The target was a glyoxalase-like domain-containing protein, and its binding site lay along an exposed helix and the neighbouring loops. The binder was a minibinder of 77 residues that faced this site with a four-stranded sheet. All structures and outcomes reported here were computed, and remain plausible predictions that no experiment has checked.

Target sequence: MNPAPQQRPGTRLSATVLGARDPRALGAFYARLLGWRVIEDQPGWVMVRPEGGGAGLSFQHEPELVPPTWPAQPGQQQVHAHLDIAVADLDHGVAWAVAVGAREADYQPQQNVRVMVDPEGHLFDVFVGPV

Starting binder sequence: MEVEILERRDGRSENLLFIVLKVRVKDDKGKIYRVRVYIIYNEDTKRLRIVVAGAKGLSKAEIRELKRKVHKLVFGN

Co-folded model of the target and the binder:
């Protein structure tokens, strides 16, 4: 008797979680930046999701958050991960991000990508792509 | 400090009006900076913000002077 093949258990990437000293403020920033809904809103935990489904962003209280250093320096906090956010037009997309509460990083190694810093100090990239 | 607007683009999203500027700045020592300046008007609160990016090497005082000069170039006052 041959055993049936084992199937991989069902999985779904629900969200990326970012640490934040103020999860509500950071969640509101990304919800406005992306046009997403806040679906959970607690002082220590906020969930933000796209209207059409797919993986979202969540924000967890990290009172001792240390923002990454950019560009990377030995012995300093590493980025480890960042968000890539596509926009239809680079200048308009960056202006929108700035108006909502981000800033441009000082070090910009690529002409067609703008490295941005969110209100908690996380890095994200803005670049032209399908929206 | 000498300030020249190289490029201007206007835009709007939601309740915010933008003017996006690419600006050439020459400091008193002759050093040249190419910066971006965002002028952002919130129609709901009636507040205006001027944000400077790419200004590494300019002092806080120089950034304040740059904002004043950009405001004058764009609005005439």
């Amino acid at each position: 008797m041959n055993p049936a093949p084992q199937q991989r258990p069902g999985t779904r990437l629900s969200a990326t979680v970012l640490g934040a000293r103020d999860p509500r403020a950071l969640g509101a920033f990304y919800a406005r930046l992306l046009g997403w809904r806040v679906i959970e809103d607690q002082p220590g935990w906020v969930m933000v999701r796209p209207e059409g489904g797919g993986a979202g962003l969540s924000f967890q209280h990290e009172p001792e958050l240390v923002p990454p250093t950019w560009p990377a320096q030995p012995g300093q906090q590493q980025v480890h991960a960042h968000l890539d956010i596509a926009v239809a037009d680079l200048d308009h997309g960056v202006a929108w991000a700035v108006a909502v509460g981000a800033r441009e990083a000082d070090y910009q190694p690529q002409q067609n990508v703008r490295v941005m810093v969110d209100p908690e100090g996380h890095l994200f990239d803005v670049f032209v792509g399908p929206v | 400090m000498e300030v020249e607007i190289l490029e201007r683009r206007d835009g709007r999203s939601e309740n915010l009006l933008f003017i996006v500027l690419k600006v050439r700045v020459k400091d008193d020592k002759g050093k040249i900076y190419r910066v971006r300046v965002y002028i952002i008007y919130n129609e709901d609160t009636k507040r205006l913000r001027i944000v400077v990016a790419g200004a590494k090497g300019l002092s806080k005082a120089e950034i304040r002077e740059l904002k004043r000069k950009v405001h004058k170039l764009v609005f005439g006052n």

The target's Val94, Ala95, Trp96, Val98 and Ala99 formed a hydrophobic patch, bordered by Arg32, Asp89, Asp91, His92, Glu104, Asp106 and Arg114. In the starting binder, Leu16, Phe18, Tyr38, Ile40 and Val51 covered the patch. Around it, the binder's Arg9 formed salt bridges with Asp89 and Asp91, its Glu14 with Arg32, and its Arg36 with Glu104.

The first variant combined G11F and L16E, and predicted binding was much stronger. In the binder's first strand, Gly11 had made no lasting contact, whereas Phe11 lay against the target's Asp89, Asp91 and His92. In the second strand, position 16 traded hydrophobic contact with the target's Trp96 and Ala99 for a salt bridge to Arg32. The surface covered by the new ring may have helped, but the two effects could not be separated. Both mutations were kept.

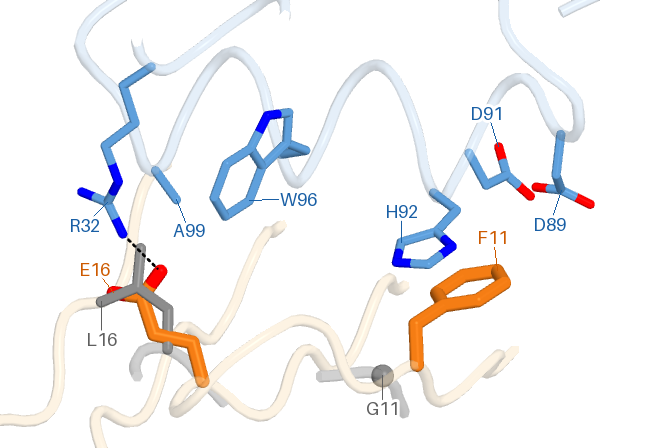
L16E and G11F, with old side chains in gray, new ones in orange, and target Arg32, Asp89, Asp91, His92, Trp96 and Ala99 in blue. The close-ups each come from a single predicted structure, whose polar contacts are dashed; the discussion ignores those that don't recur across predictions.

With R12Y and V23A, predicted affinity increased. The binder's Arg12 had only grazed the target's His92, and neither Tyr12 nor either residue at position 23 engaged the target, so the contacts did not explain the gain. This variant became the best design so far.

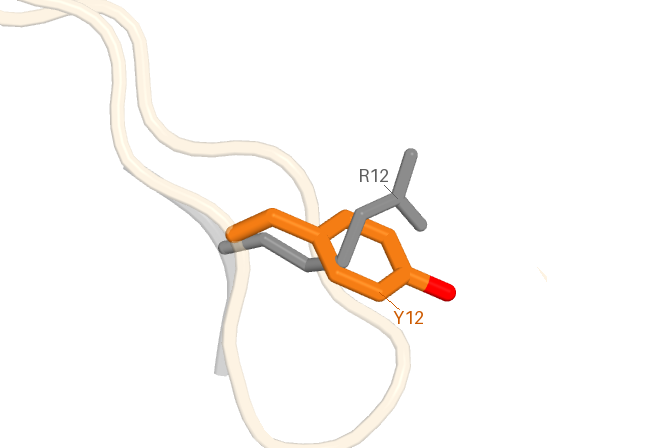
R12Y, with no target residue near enough to be drawn.

D10F and L58M left predicted binding essentially unchanged. These binder positions, in the first strand and a loop, had no steady partner before or after, so the new side chains presumably had nothing to cover. Neither was retained.

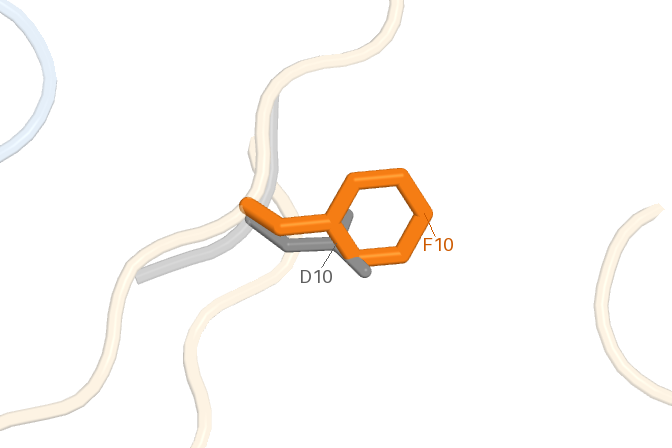
D10F, with no target residue in close range.

R47K and R64K made little difference to the modelled interaction. Both preserved a positive charge away from the target, in the binder's fourth strand and helix, and both were set aside.

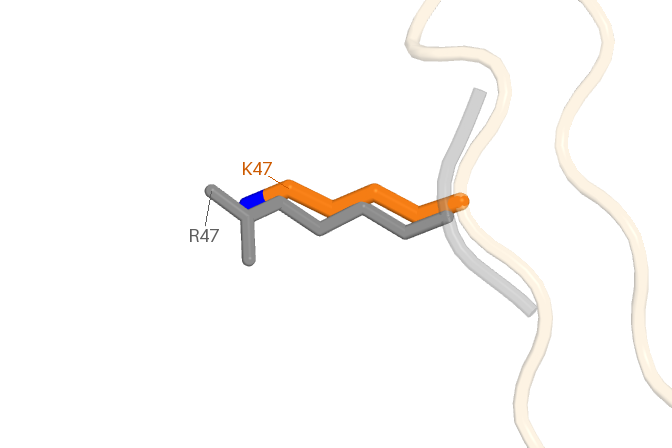
R47K, without any nearby target residue.

S13D with A53G was predicted to destabilize the complex. The binder's Asp13 kept the hydrogen bond that serine had made to the target's His92, but Gly53, in the fourth strand, lost most of alanine's contact with Glu104. The missing methyl group, glycine's poor fit to strands or the added charge could each have contributed. The pair was discarded.

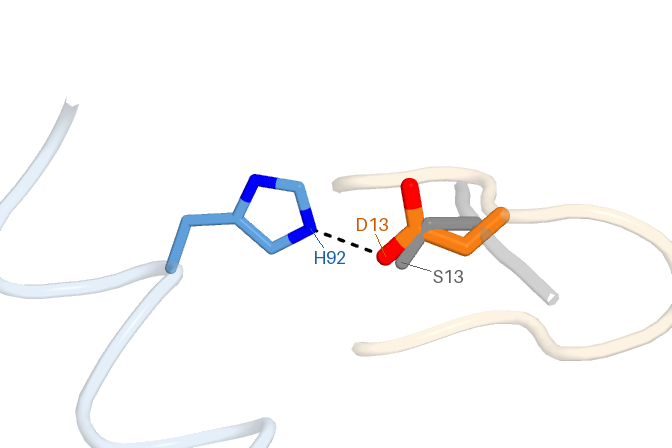
S13D beside target His92.

After R9D and E14A, predicted affinity decreased sharply. The binder's Arg9, in the first strand, had bridged the target's Asp89 and Asp91; Asp9 hydrogen-bonded to His92 but put a like charge beside Asp89. In the following loop, Ala14 lost glutamate's contact with the target's Trp96. Reversing a charge next to an acidic pair was a likely cost, although it was not tested alone. Neither mutation was kept.

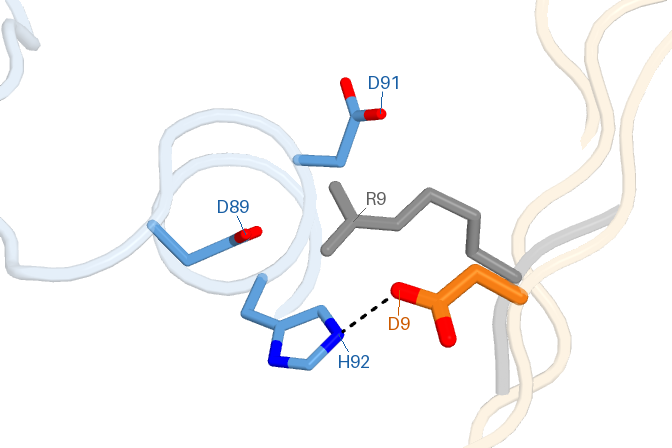
R9D with target Asp89, Asp91 and His92.

K22R and K26V, both in the second strand, left predicted affinity about the same. The binder's Arg22 gained a salt bridge to the target's Asp91, while position 26 stayed out of contact. Another bridge to an aspartate already paired with Arg9 may have added little, and the best design so far stood.

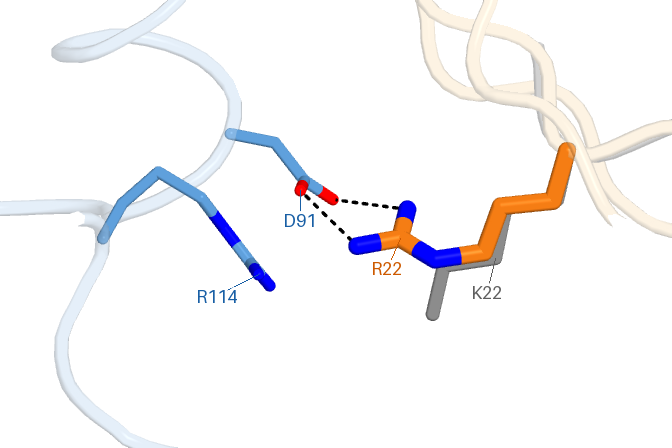
K22R with target Asp91 and Arg114.

When Y12Q was combined with the reversion E16L, predicted binding was improved. By then the binder's Glu16 only brushed the target's Arg32, Trp96 and Ala99, whereas the restored leucine rested against Trp96, and the binder's Glu14 regained its salt bridge to Arg32. Gln12 came marginally within reach of the target's His92. A nonpolar neighbour plausibly suited the tryptophan, though either mutation could have contributed. Both were carried forward.

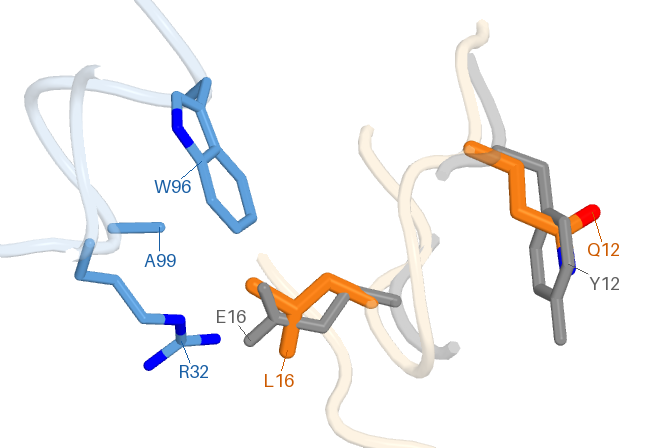
E16L and Y12Q with target Arg32, Trp96 and Ala99.

The modelled interaction became much weaker with R36H and Y38L. In the binder's third strand, His36 lost arginine's salt bridge to the target's Glu104. Tyr38 had touched the target's Val94, Ala95, Val98 and Glu104 and hydrogen-bonded to Glu104 and Arg114; leucine reached only Ala95 and Val98. Losing both polar links to Glu104 probably mattered, and the variant was dropped.

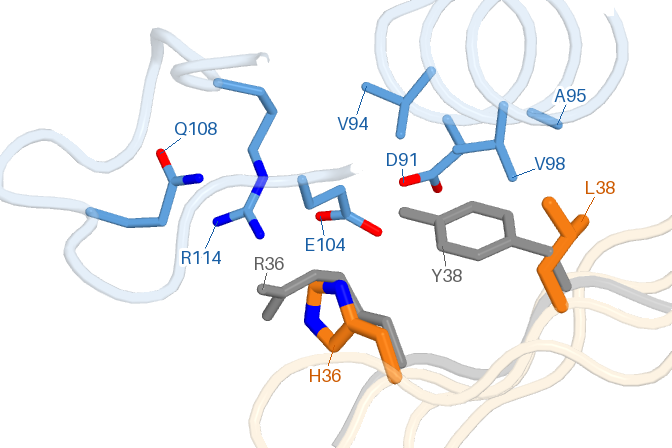
Y38L and R36H with target residues including Val94, Ala95, Val98, Glu104 and Arg114.

R9E and S13D greatly reduced predicted binding. Without Arg9, the binder lost its bridges to the target's Asp89 and Asp91, and in a shifted pose Phe11 left them too. The binder's Asp13 paired with the target's Arg32, whereas serine had bonded to His92. This second rejected charge reversal suggested that Arg9 anchored that edge of the interface.

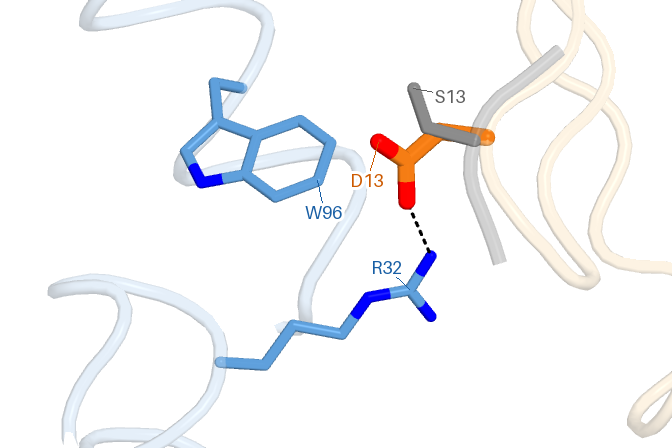
S13D with target Arg32 and Trp96, the old binder superimposed on the new pose.

For E14I with F18Y, predicted binding was much weaker. The binder's Ile14 still touched the target's Trp96 but could not form glutamate's bridge to Arg32. In the second strand, Tyr18 kept phenylalanine's contacts with the target's His92, Ala95 and Trp96 but lost Ala99. The lost charge, a hydroxyl in hydrophobic surroundings, or both may have been responsible, and neither mutation was adopted.

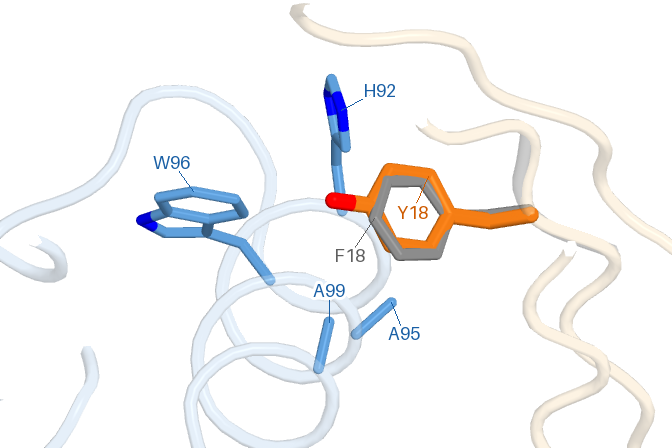
F18Y with target His92, Ala95, Trp96 and Ala99.

Predicted binding was about unchanged by Y38N and R49K. The binder's Asn38 covered less of the target helix than tyrosine but still touched Ala95 and hydrogen-bonded to Glu104. In the fourth strand, Lys49 lost arginine's hydrogen bond to the backbone of the target's Ala99. New contacts from the binder's Arg36 to Asp91 and its Ile40 to Val98 may have compensated. The best design so far remained in place.

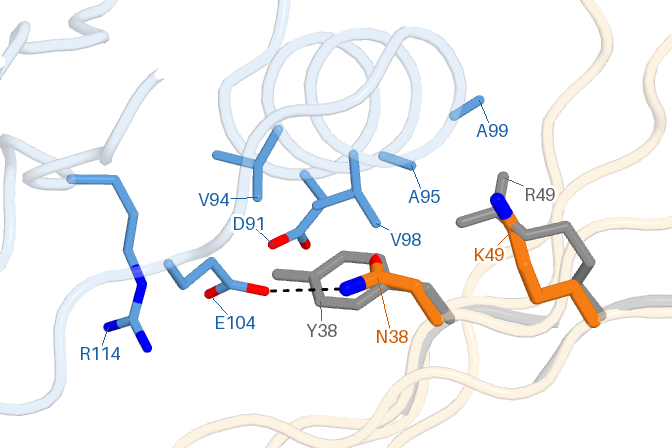
Y38N and R49K with target residues including Ala95, Val98, Ala99 and Glu104.

Q12R and K26V had no appreciable effect on predicted affinity and were not kept. Either residue at binder position 12 merely skimmed the target's His92, and position 26 again made no lasting contact.

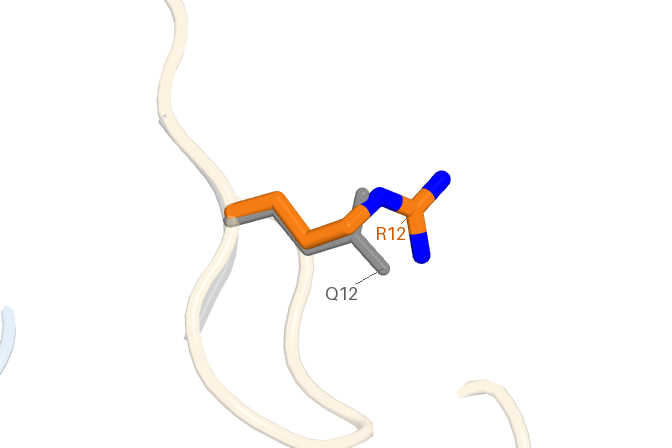
Q12R, with no target residue close enough to show.

V20K and V51I were predicted to destabilize the complex markedly. In the binder's second strand, Lys20 added a salt bridge to valine's contact with the target's Asp91, while Ile51, like valine, met Val98. However, the binder's Phe11 lost contact with Asp89 and its Phe18 with His92, suggesting that the larger side chains disturbed the fit. The variant was rejected.

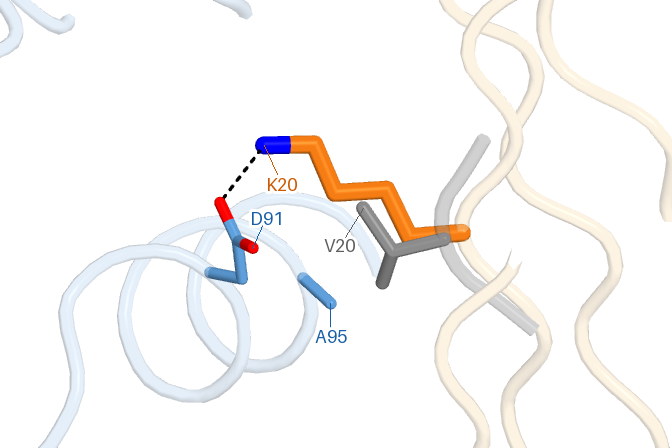
V20K with target Asp91 and Ala95.

F18Y paired with Y38S caused a large decrease in predicted affinity. The binder's Tyr18 now hydrogen-bonded to the target's His92 instead of lying against it, and Ser38 gave up tyrosine's hydrogen bonds, retaining only a faint contact with Val98. Serine was probably too short to reach Glu104, although F18Y had also appeared in an earlier large loss. Both were discarded.

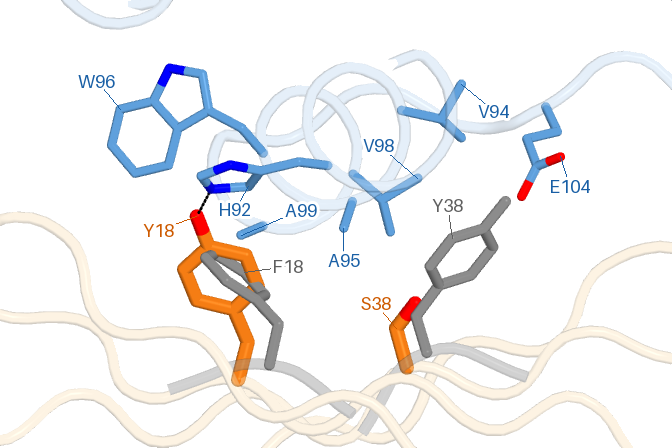
F18Y and Y38S with target residues including His92, Trp96, Val98 and Glu104.

With Y38H and A53I, the modelled interaction got weaker. The binder's His38 still covered the target's Val94, Ala95 and Val98 but no longer bonded to Glu104 or Arg114, while Ile53 touched Glu104 as alanine had. The lost bonds or the added bulk could explain the decline, and neither mutation was retained.

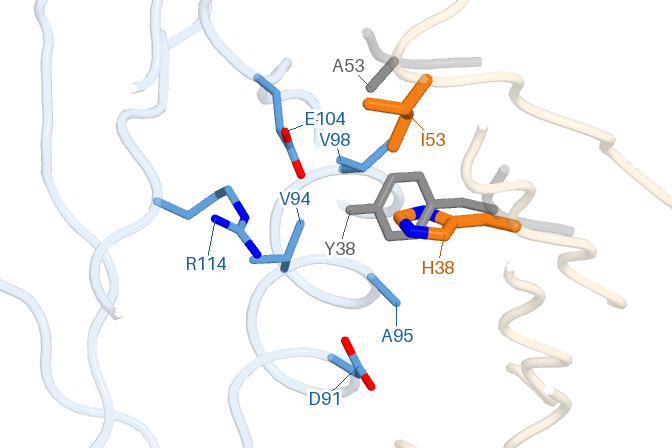
Y38H and A53I with target residues including Val94, Ala95, Val98 and Glu104.

F11Y and Y38I reduced predicted binding. The binder's Tyr11 preserved the ring's contacts and added a hydrogen bond to the target's Asp89, but Ile38 reached only Ala95 and Val98. The loss of tyrosine's polar contacts at position 38 may have outweighed any gain, and the pair was set aside.

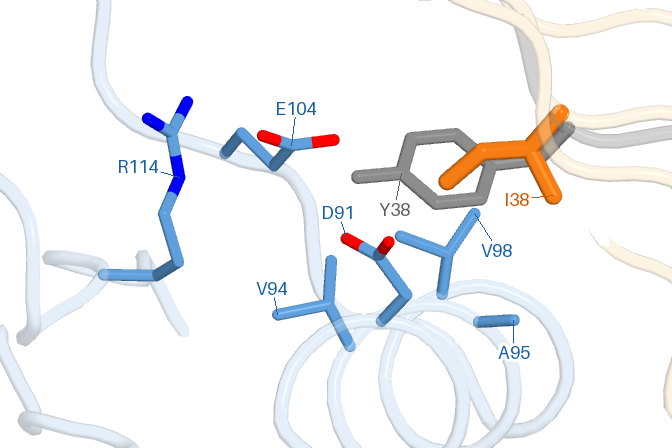
Y38I with target residues including Ala95, Val98, Glu104 and Arg114.

The best design overall was therefore the eighth variant, which differed from the start by G11F, R12Q and V23A. Its predicted binding was much stronger than that of the starting design, and its interface was modelled with confidence. Of the three new residues, only Phe11 contacted the target steadily, making it the likeliest contributor, although no variant isolated it.

Final binder sequence: MEVEILERRDFQSENLLFIVLKARVKDDKGKIYRVRVYIIYNEDTKRLRIVVAGAKGLSKAEIRELKRKVHKLVFGN

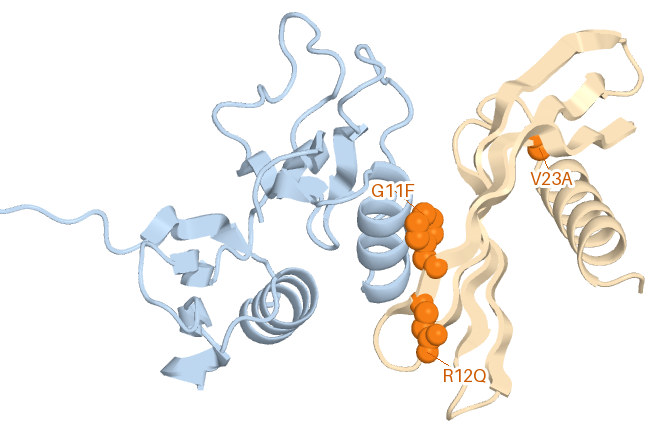
The final complex, with the target in pale blue, the binder in pale orange, and side chains that differ from the start as orange spheres.

Taken together, the predictions favored a binder that covered the target helix with nonpolar side chains, namely Leu16 against Trp96 and Phe18 across His92, Ala95, Trp96 and Ala99, and kept the compact Val20, Val51 and Ala53. At the target's Asp89 and Asp91, they favored a positive residue at binder position 9 and an aromatic ring at 11. The binder's Glu14 and Arg36 supplied matching charges for the target's Arg32 and Glu104. Binder position 38 fared best when it hydrogen-bonded to Glu104, as tyrosine and asparagine did.

Because mutations came in pairs, the changes to avoid were less certain, but the predictions disfavored variants with an acid at binder position 9 or 13, tyrosine at 18, no charge at 14 or 36, or added bulk at 20 and 51. An extra salt bridge or hydrogen bond was not in itself enough to improve predicted binding.